Side-chain swaps in a minibinder against the Bacillus Spo0B C-terminal domain-containing protein

The site on this Bacillus Spo0B C-terminal domain-containing protein is mostly helical, with nonpolar side chains interspersed among charged ones. A binder must cover the greasy surface without stranding the charges beside it. All structures and binding effects here are computational estimates that await experimental testing.

Target sequence: MKKYEDSWSIVELLSHSRHDWMNKLQLLKGNLALKKYERAKEIIDEIVMEAQHESKLCNLHMKRFAEYILTHNWRNPVFPVEFVVLGEAMRLTNLDDQITNWTEVFFNRIEKAVEPNHEHEMIITIETDRKEDIRFVFQFHGILHDRGELLSFLNEKTNMPLNVHVIKNESSEITVHVTINLDEVCIQ

Starting binder: SNKNPFLDEAFLEFLLDEFREIRDGLREELRIIRARGRGDEDEIIEIRIIEEIVEEAIELMEILRSN

This is the structural model for those sequences.
């Protein structure tokens, strides 16, 4: 389970990314050739939306976090990840290690807790358009057979500068907010 | 720079060329249908809508490339 953590060559990463984009293009072209115009519109909208959010994620200057999120679905994941970025470019370089390390532990605890043979997904919303803080909203949809270690991790009190709050803890959904005060982001 | 290494300027240009090729194909299809004089009106409307959406995608991709 650690084959891809130590080294991914740039060729391997580019191959995965370009293969995914080429598949979307071929799906679009195929639907147009079959005159399935409603489906073709959906595919175009998906392509545009994905390109916008991928660009916005990278413009936050969190190289480790962006790599972790963008490559997640290529690692035979227990759950796929989708993400959106709300707001404009902002330099979050100083938060990169802390948010990435936290996210890796969070994902690991969910992976250990998931009930097999169910559909799972993680949706991440990154909000940089707020006045007092930056907010990462993690919405997990799925069934967890054991939440003990996950909730223990989420309730740890020392994650500064990350303020972690469990917003929803329901049978098929866990929502977590991770906020960082803008004073903690600004660097001389 | 801290630009997206997976969706870089060269690959965005490739995607732009692909969308422009699709747009040009849709325009040619419309020209052919109209030259026959018996095109399905619903199909013509659908192709025009998709052409507009493709043009909007091209404009977005141009913005992404320039940033």
């Amino acid at each position: 389970m650690k084959k891809y953590e130590d080294s991914w060559s740039i060729v391997e990463l580019l191959s995965h990314s370009r293969h995914d984009w080429m598949n979307k293009l071929q799906l679009l072209k195929g639907n147009l050739a079959l005159k399935k115009y409603e489906r073709a519109k959906e595919i175009i909208d998906e392509i545009v939306m994905e390109a916008q959010h991928e660009s916005k994620l990278c413009n936050l200057h969190m190289k480790r976090f962006a790599e972790y999120i963008l490559t997640h679905n290529w690692r035979n994941p227990v759950f796929p990840v989708e993400f959106v970025v709300l707001g404009e470019a902002m330099r979050l370089t100083n938060l990169d290690d802390q948010i990435t390390n936290w996210t890796e532990v969070f994902f690991n605890r969910i992976e250990k807790a998931v009930e097999p043979n169910h559909e799972h997904e993680m949706i991440i919303t990154i909000e940089t358009d707020r006045k007092e803080d930056i907010r990462f909203v993690f919405q997990f949809h799925g069934i967890l057979h054991d939440r003990g270690e996950l909730l223990s991790f989420l309730n740890e009190k020392t994650n500064m500068p990350l303020n972690v709050h469990v917003i929803k803890n329901e049978s098929s959904e866990i929502t977590v907010h991770v906020t960082i005060n803008l004073d903690e982001v600004c660097i001389q | 720079s801290n630009k997206n290494p997976f969706l870089d300027e060269a690959f965005l240009e490739f995607l732009l060329d692909e969308f422009r090729e699709i747009r040009d194909g849709l325009r040619e299809e419309l020209r052919i249908i109209r030259a026959r004089g018996r095109g399905d009106e619903d199909e013509i409307i659908e192709i025009r809508i998709i052409e507009e959406i493709v043009e909007e995608a091209i404009e977005l991709m141009e913005i992404l490339r320039s940033n």

The 67-residue binder presents an N-terminal loop and two helices. Every swap is in the binder, and each mutant is made from and compared with the reference, the best design so far.

1. Leucine replaces Phe19, a first-helix residue that packs against target Ile47. The swap likely leaves complex formation unaffected. Leu19 only grazes target Leu25, but binder Leu15 gains contact with target Trp21, perhaps compensating for the lost ring. The starting design remains the reference.

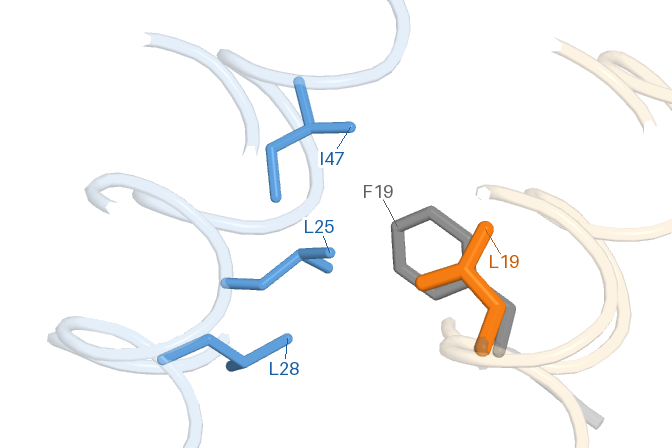
Leucine in place of Phe19 near target Leu25, Leu28 and Ile47, with the old side chain gray, the new one orange and target residues blue. Dashes in these pictures mark polar contacts in a single prediction; some don't hold up in repeat predictions, and the text doesn't count them.

2. Leucine replaces loop residue Asp8, which forms a salt bridge with target Arg18. In the model, the complex is about as stable as before, so the reference stands. The binder shifts, setting Leu8 against target Ser55 and Cys58 while binder Asn4 loses its contacts. New packing may offset the lost polar interactions.

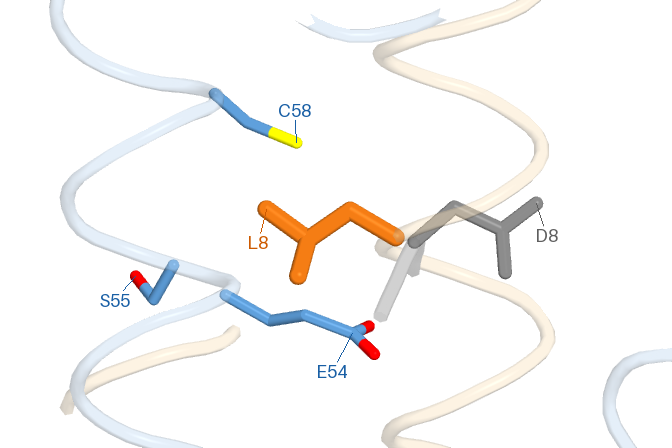
Leucine in place of Asp8, with target Glu54, Ser55 and Cys58.

3. Asparagine replaces Glu46, which lies in the second helix against target Tyr37 and near the like charge of target Glu38. The mutant is probably indistinguishable from the reference and is not kept. Asn46 retains the Tyr37 contact, so the repulsion it removes is presumably minor.

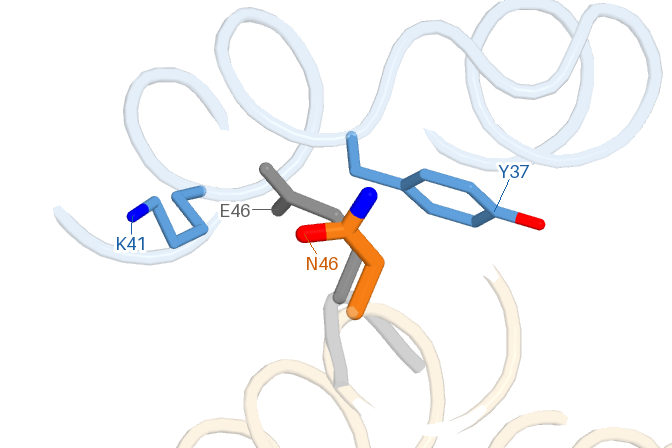
Asparagine in place of Glu46, with target Tyr37 and Lys41.

4. This mutant has alanine in place of Leu15, glutamine in place of Met61 and lysine in place of Leu64. Leu15 packs on target Leu25, and the two second-helix residues on target Ala51. This form is predicted to grip the target far less tightly and is dropped. No reliable pose emerges. Shrinking one nonpolar side chain and making two polar plausibly undermines the packing, though their effects cannot be separated.

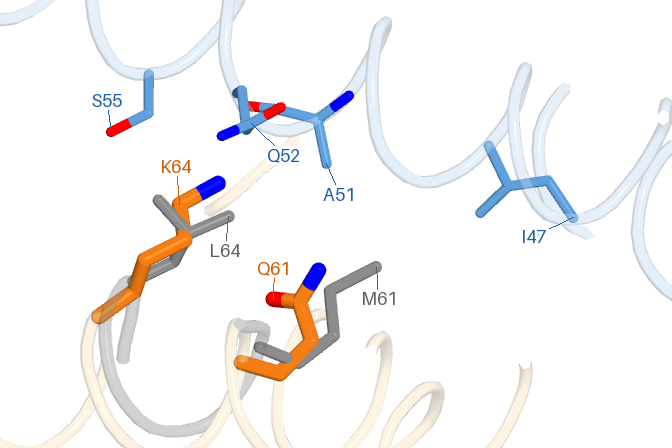
Lysine in place of Leu64 and glutamine in place of Met61, with target Ile47, Ala51, Gln52 and Ser55.

5. Tryptophan replaces loop residue Asn4, which hydrogen-bonds to target Glu54 and touches target Cys58. The swap likely disfavors complex formation strongly and is discarded. Trp4 reaches target Cys58, Lys63, Ala66 and Glu67, but the hydrogen bond disappears, as does the salt bridge from binder Asp8. The bulky ring may displace the loop.

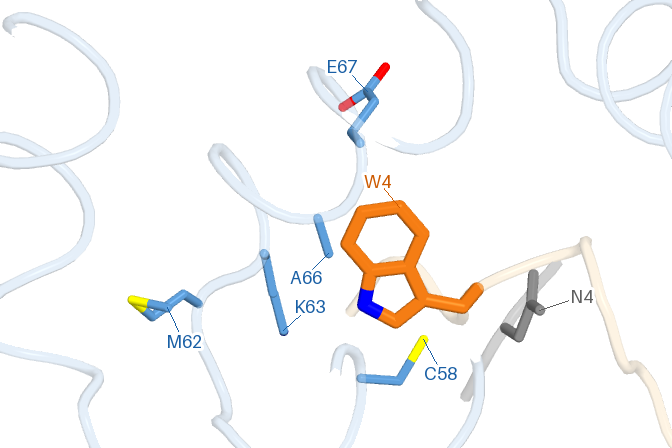
Tryptophan in place of Asn4, with target Cys58, Lys63, Ala66 and Glu67.

6. Tryptophan replaces Phe6, whose ring extends from the loop to target Leu13, Ser17, Leu70 and Thr71. The modeled complex is greatly destabilized, and Phe6 stays. Trp6 keeps Leu70 and Thr71 and adds target Trp74, but leaves Leu13 and Ser17, while binder Asn4 loses its hydrogen bond. The larger ring probably seats poorly here.

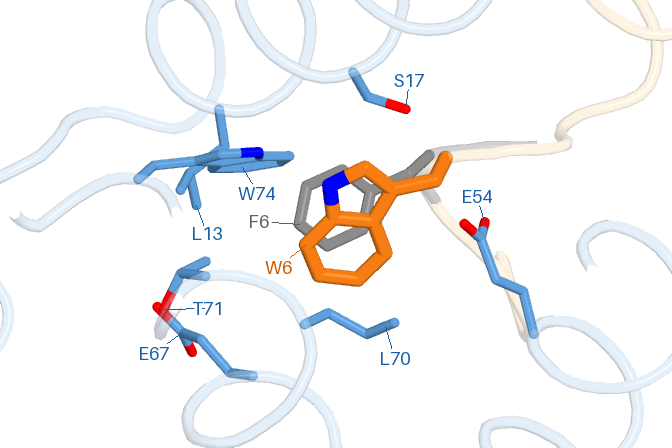
Tryptophan in place of Phe6, with target Leu13, Ser17, Leu70, Thr71 and Trp74.

7. Isoleucines replace Leu7 and Leu15, and aspartate replaces Glu43. Leu7 packs on target Trp21 and Ala51, Leu15 on target Leu25, and Glu43 makes a salt bridge to target Lys35 and a hydrogen bond to target Tyr37. The mutant is probably far looser than the reference and is set aside. Ile7 only brushes the target, Ile15 moves to Trp21, and Asp43 has no lasting partner. Altered branching or shorter reach could each contribute.

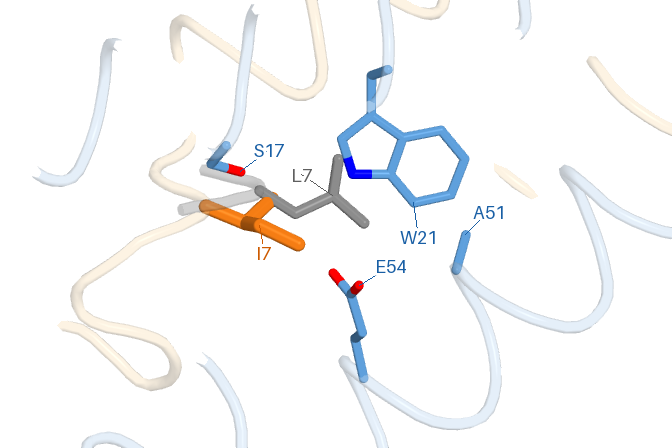
Isoleucine in place of Leu7, with target Ser17, Trp21, Ala51 and Glu54.

8. Tyrosine replaces Phe14, which packs from the first helix onto target Met22. The tyrosine form is expected to grip about as tightly, leaving the reference unchanged. The ring still meets Met22, and the hydroxyl apparently adds little.

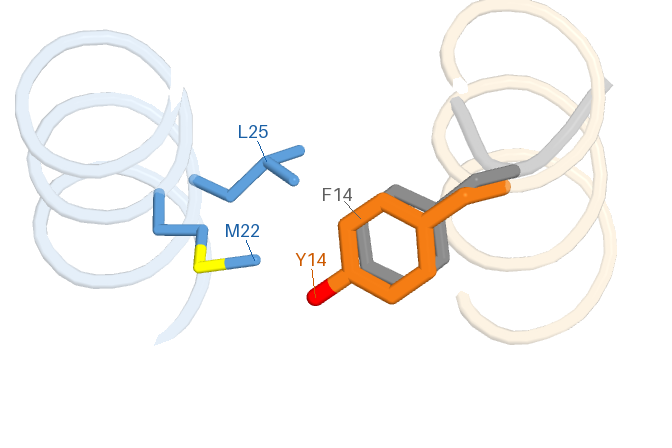
Tyrosine in place of Phe14, with target Met22 and Leu25.

9. Aspartate replaces Glu46, the neighbor of target Tyr37 and Glu38. The swap likely has little effect on complex formation and is not adopted. Asp46 keeps the Tyr37 contact without crowding Glu38. As with asparagine, easing that repulsion seems unimportant.

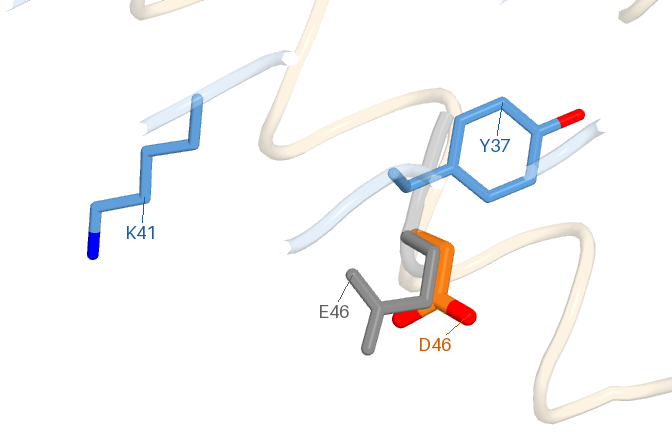
Aspartate in place of Glu46, with target Tyr37 and Lys41.

10. Alanine replaces Pro5, leucine replaces Phe6, and leucine replaces Glu29. Pro5 grazes target Leu14, Phe6 sits among target Leu13, Ser17, Leu70 and Thr71, and first-helix Glu29 skims target Lys35 and Tyr37. When modeled, the complex is severely destabilized, so none is kept. The binder's placement is uncertain. Losing the aromatic ring, loop rigidity or the charge could each be responsible.

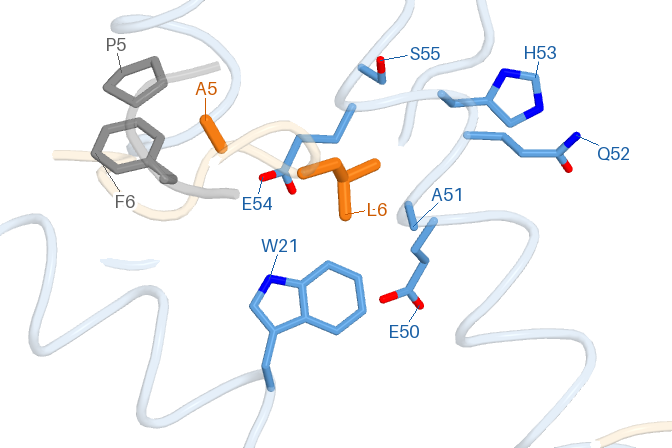
Leucine in place of Phe6 and alanine in place of Pro5, with target Trp21, Ala51, Glu54 and Ser55.

11. Tyrosine replaces Phe11, phenylalanine replaces Leu15, and valine replaces Ala57. Phe11 packs on target Arg18 and Trp21, Leu15 on target Leu25, and Ala57 lightly touches target Ile44 and Val48. Binding is probably much looser than for the reference, which is retained. No dependable pose is found. All three swaps add bulk, so together they may overfill the interface.

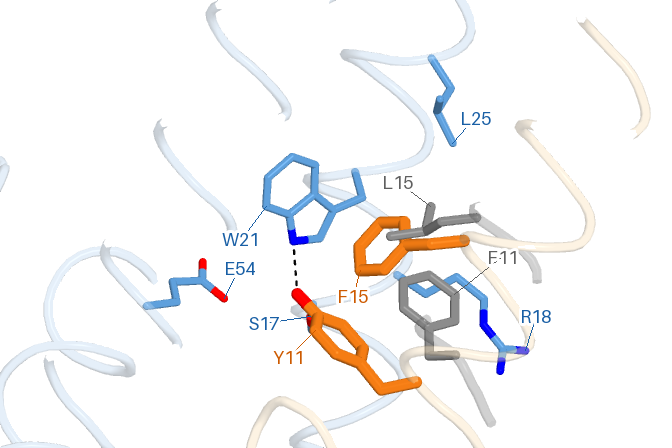
Tyrosine in place of Phe11 and phenylalanine in place of Leu15, with target Arg18, Trp21 and Leu25.

12. Serine replaces Asn2, threonine replaces Phe14, and phenylalanine replaces Glu43. Asn2 has no persistent partner, Phe14 covers target Met22, and Glu43 pairs with target Lys35 and Tyr37. This form has a far weaker predicted grip and is abandoned. Its pose is unresolved, leaving the lost ring and lost salt bridge as untested explanations.

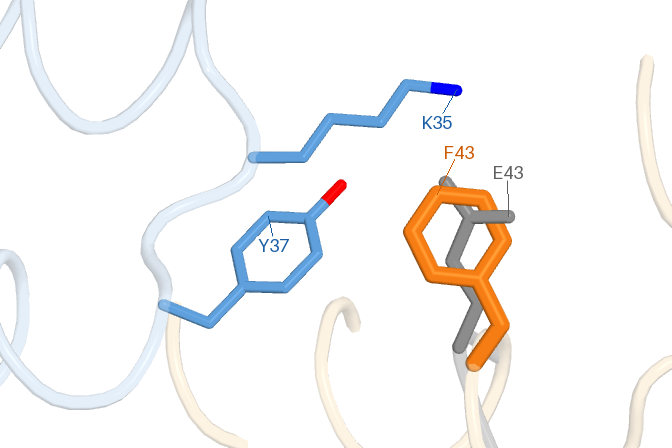
Phenylalanine in place of Glu43, with target Lys35 and Tyr37.

13. Lysine replaces Asn4, the loop's link to target Glu54 and Cys58. The swap likely disfavors complex formation heavily, and Asn4 stays. Despite its complementary charge, Lys4 settles on neither Glu54 nor any other target residue. Binder Phe6 leaves target Ser17 and the Asp8 salt bridge breaks, again suggesting a disturbed loop.

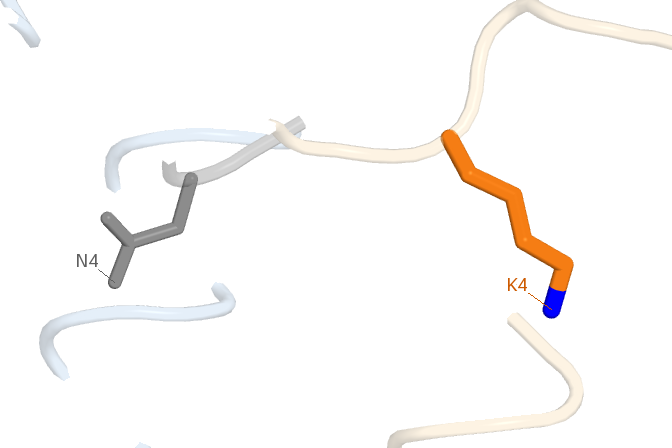
Lysine in place of Asn4, with no target residue near enough to draw.

14. Tyrosine replaces Phe14, leucine replaces Glu29, and isoleucine replaces Glu46. The old residues meet target Met22, skim target Lys35 and Tyr37, and pack on Tyr37, respectively. The modeled complex is sharply destabilized, and the reference holds. No trustworthy pose results. Since Tyr14 alone is neutral, suspicion falls on exchanging the acids for nonpolar groups.

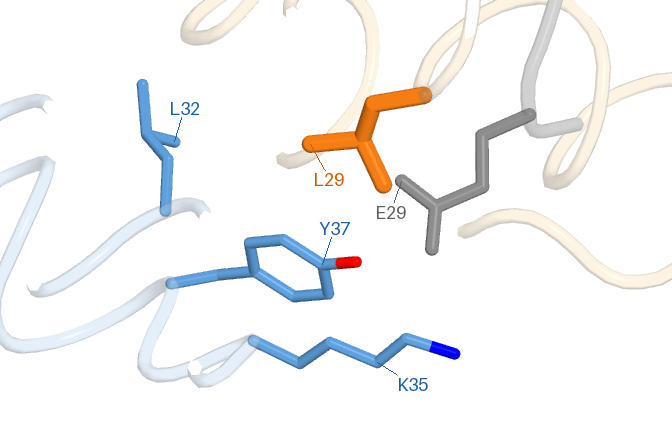
Leucine in place of Glu29, with target Leu32, Lys35 and Tyr37.

15. Tyrosine replaces Asn4, beside target Glu54 and Cys58. The mutant is probably far looser than the reference and is not pursued. Tyr4 keeps Cys58 and hydrogen-bonds to target Ser55 and Asn59 instead of Glu54. The contacts alone do not explain the penalty, but all three replacements are larger than asparagine, suggesting that size matters.

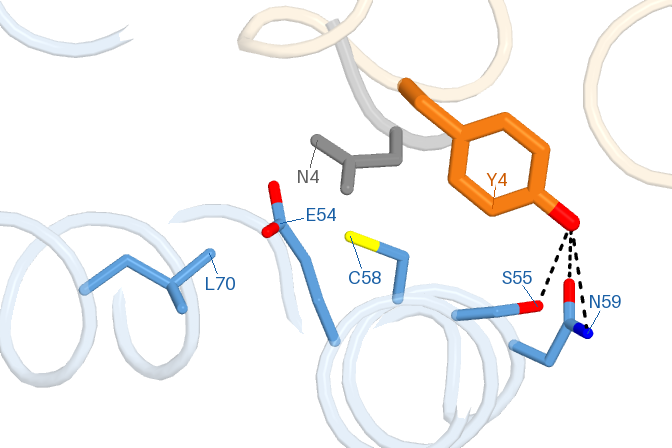
Tyrosine in place of Asn4, with target Glu54, Ser55, Cys58 and Asn59.

16. Isoleucine replaces Leu15, which packs on target Leu25. The isoleucine form is predicted to grip more tightly and becomes the reference. Ile15 keeps Leu25, while binder Ile22 gains target Leu32, binder Ile50 gains target Ile44, and binder Leu60 loses target Gln52. The different branching may settle the helices better against nonpolar surface. The penalty in mutant 7 therefore probably involves its other swaps.

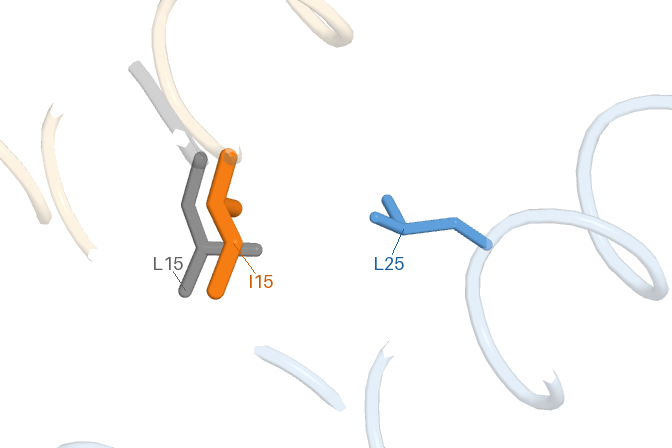
Isoleucine in place of Leu15, with target Leu25.

17. On the Ile15 reference, serine replaces Asn2, asparagine replaces Asp17, and glutamate replaces Ile58. Asn2 grazes target Ser55, and the other two make no steady target contact. The swaps together likely favor complex formation, and all carry forward. The pose shifts, and Ser2 hydrogen-bonds to target Asn59, while Asn17 and Glu58 remain off the interface. Binder Phe6 gains target Ile10 and Glu67, and binder Phe19 gains target Leu25, although binder Asn4 and Leu7 give up some packing. The new hydrogen bond may help, but no swap is isolated.

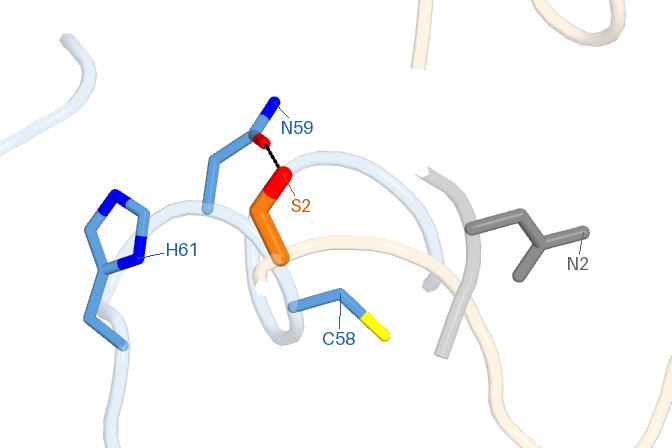
Serine in place of Asn2, with target Cys58, Asn59 and His61.

18. Tyrosines replace Asp8 and Glu29, and methionine replaces Ile50. In this reference the two acids form salt bridges with target Arg18 and Lys35, respectively, and Ile50 packs on target Tyr37. The modeled complex is destabilized, so the reference stands. Tyr8 meets target Leu14, Tyr29 only brushes Lys35 and Tyr37, and Met50 keeps Tyr37. Both bridges vanish and binder Phe6 loses several contacts, which together may outweigh the new packing.

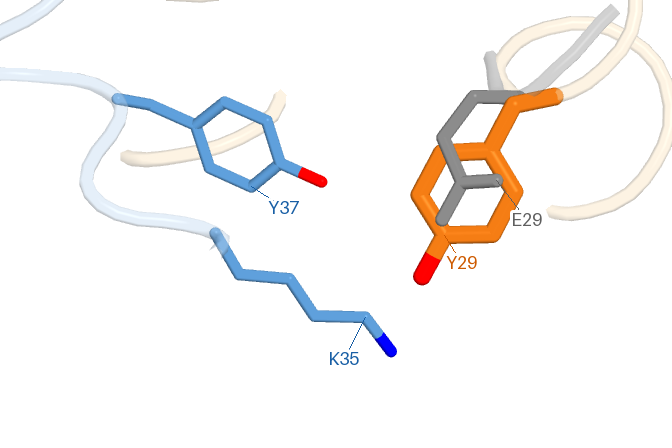
Tyrosine in place of Glu29, with target Lys35 and Tyr37.

The best design is mutant 17, carrying Ser2, Ile15, Asn17 and Glu58. It is predicted to bind far better than the starting design, with a confidently modeled interface.

Final binder: SSKNPFLDEAFLEFILNEFREIRDGLREELRIIRARGRGDEDEIIEIRIIEEIVEEAEELMEILRSN

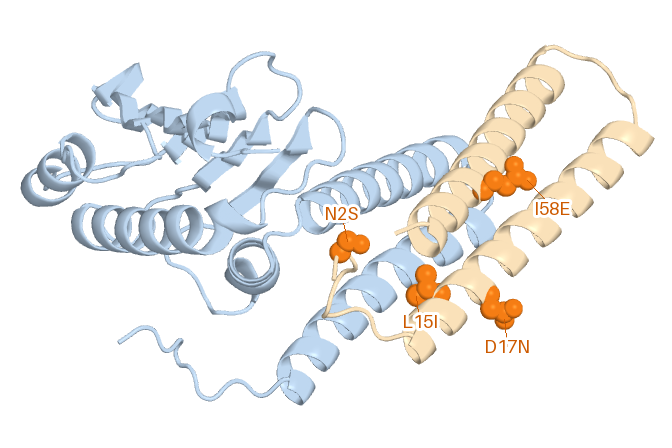
The final complex, with the target pale blue, the binder pale orange and side chains that differ from the start as orange spheres.

The predictions favor a nonpolar core over target Trp21, Met22, Leu25, Ile44 and Val48, covered by aromatic residues at binder positions 11, 14 and 19 and aliphatic ones at 15, 53, 60 and 64. Isoleucine outperforms leucine at 15, while tyrosine at 14 and leucine at 19 are tolerated. In the loop they favor phenylalanine at 6, near target Leu13 and Leu70, asparagine at 4, and possibly serine at 2 for target Asn59.

Acids at binder positions 8, 18 and 29 pair with target Arg18, Lys29 and Lys35, although the first bridge can be traded for packing, and position 46 accepts several polar residues. The models disfavor larger side chains at 4, tryptophan at 6, and combined swaps that strip nonpolar packing, add bulk to the core or remove several acids at once.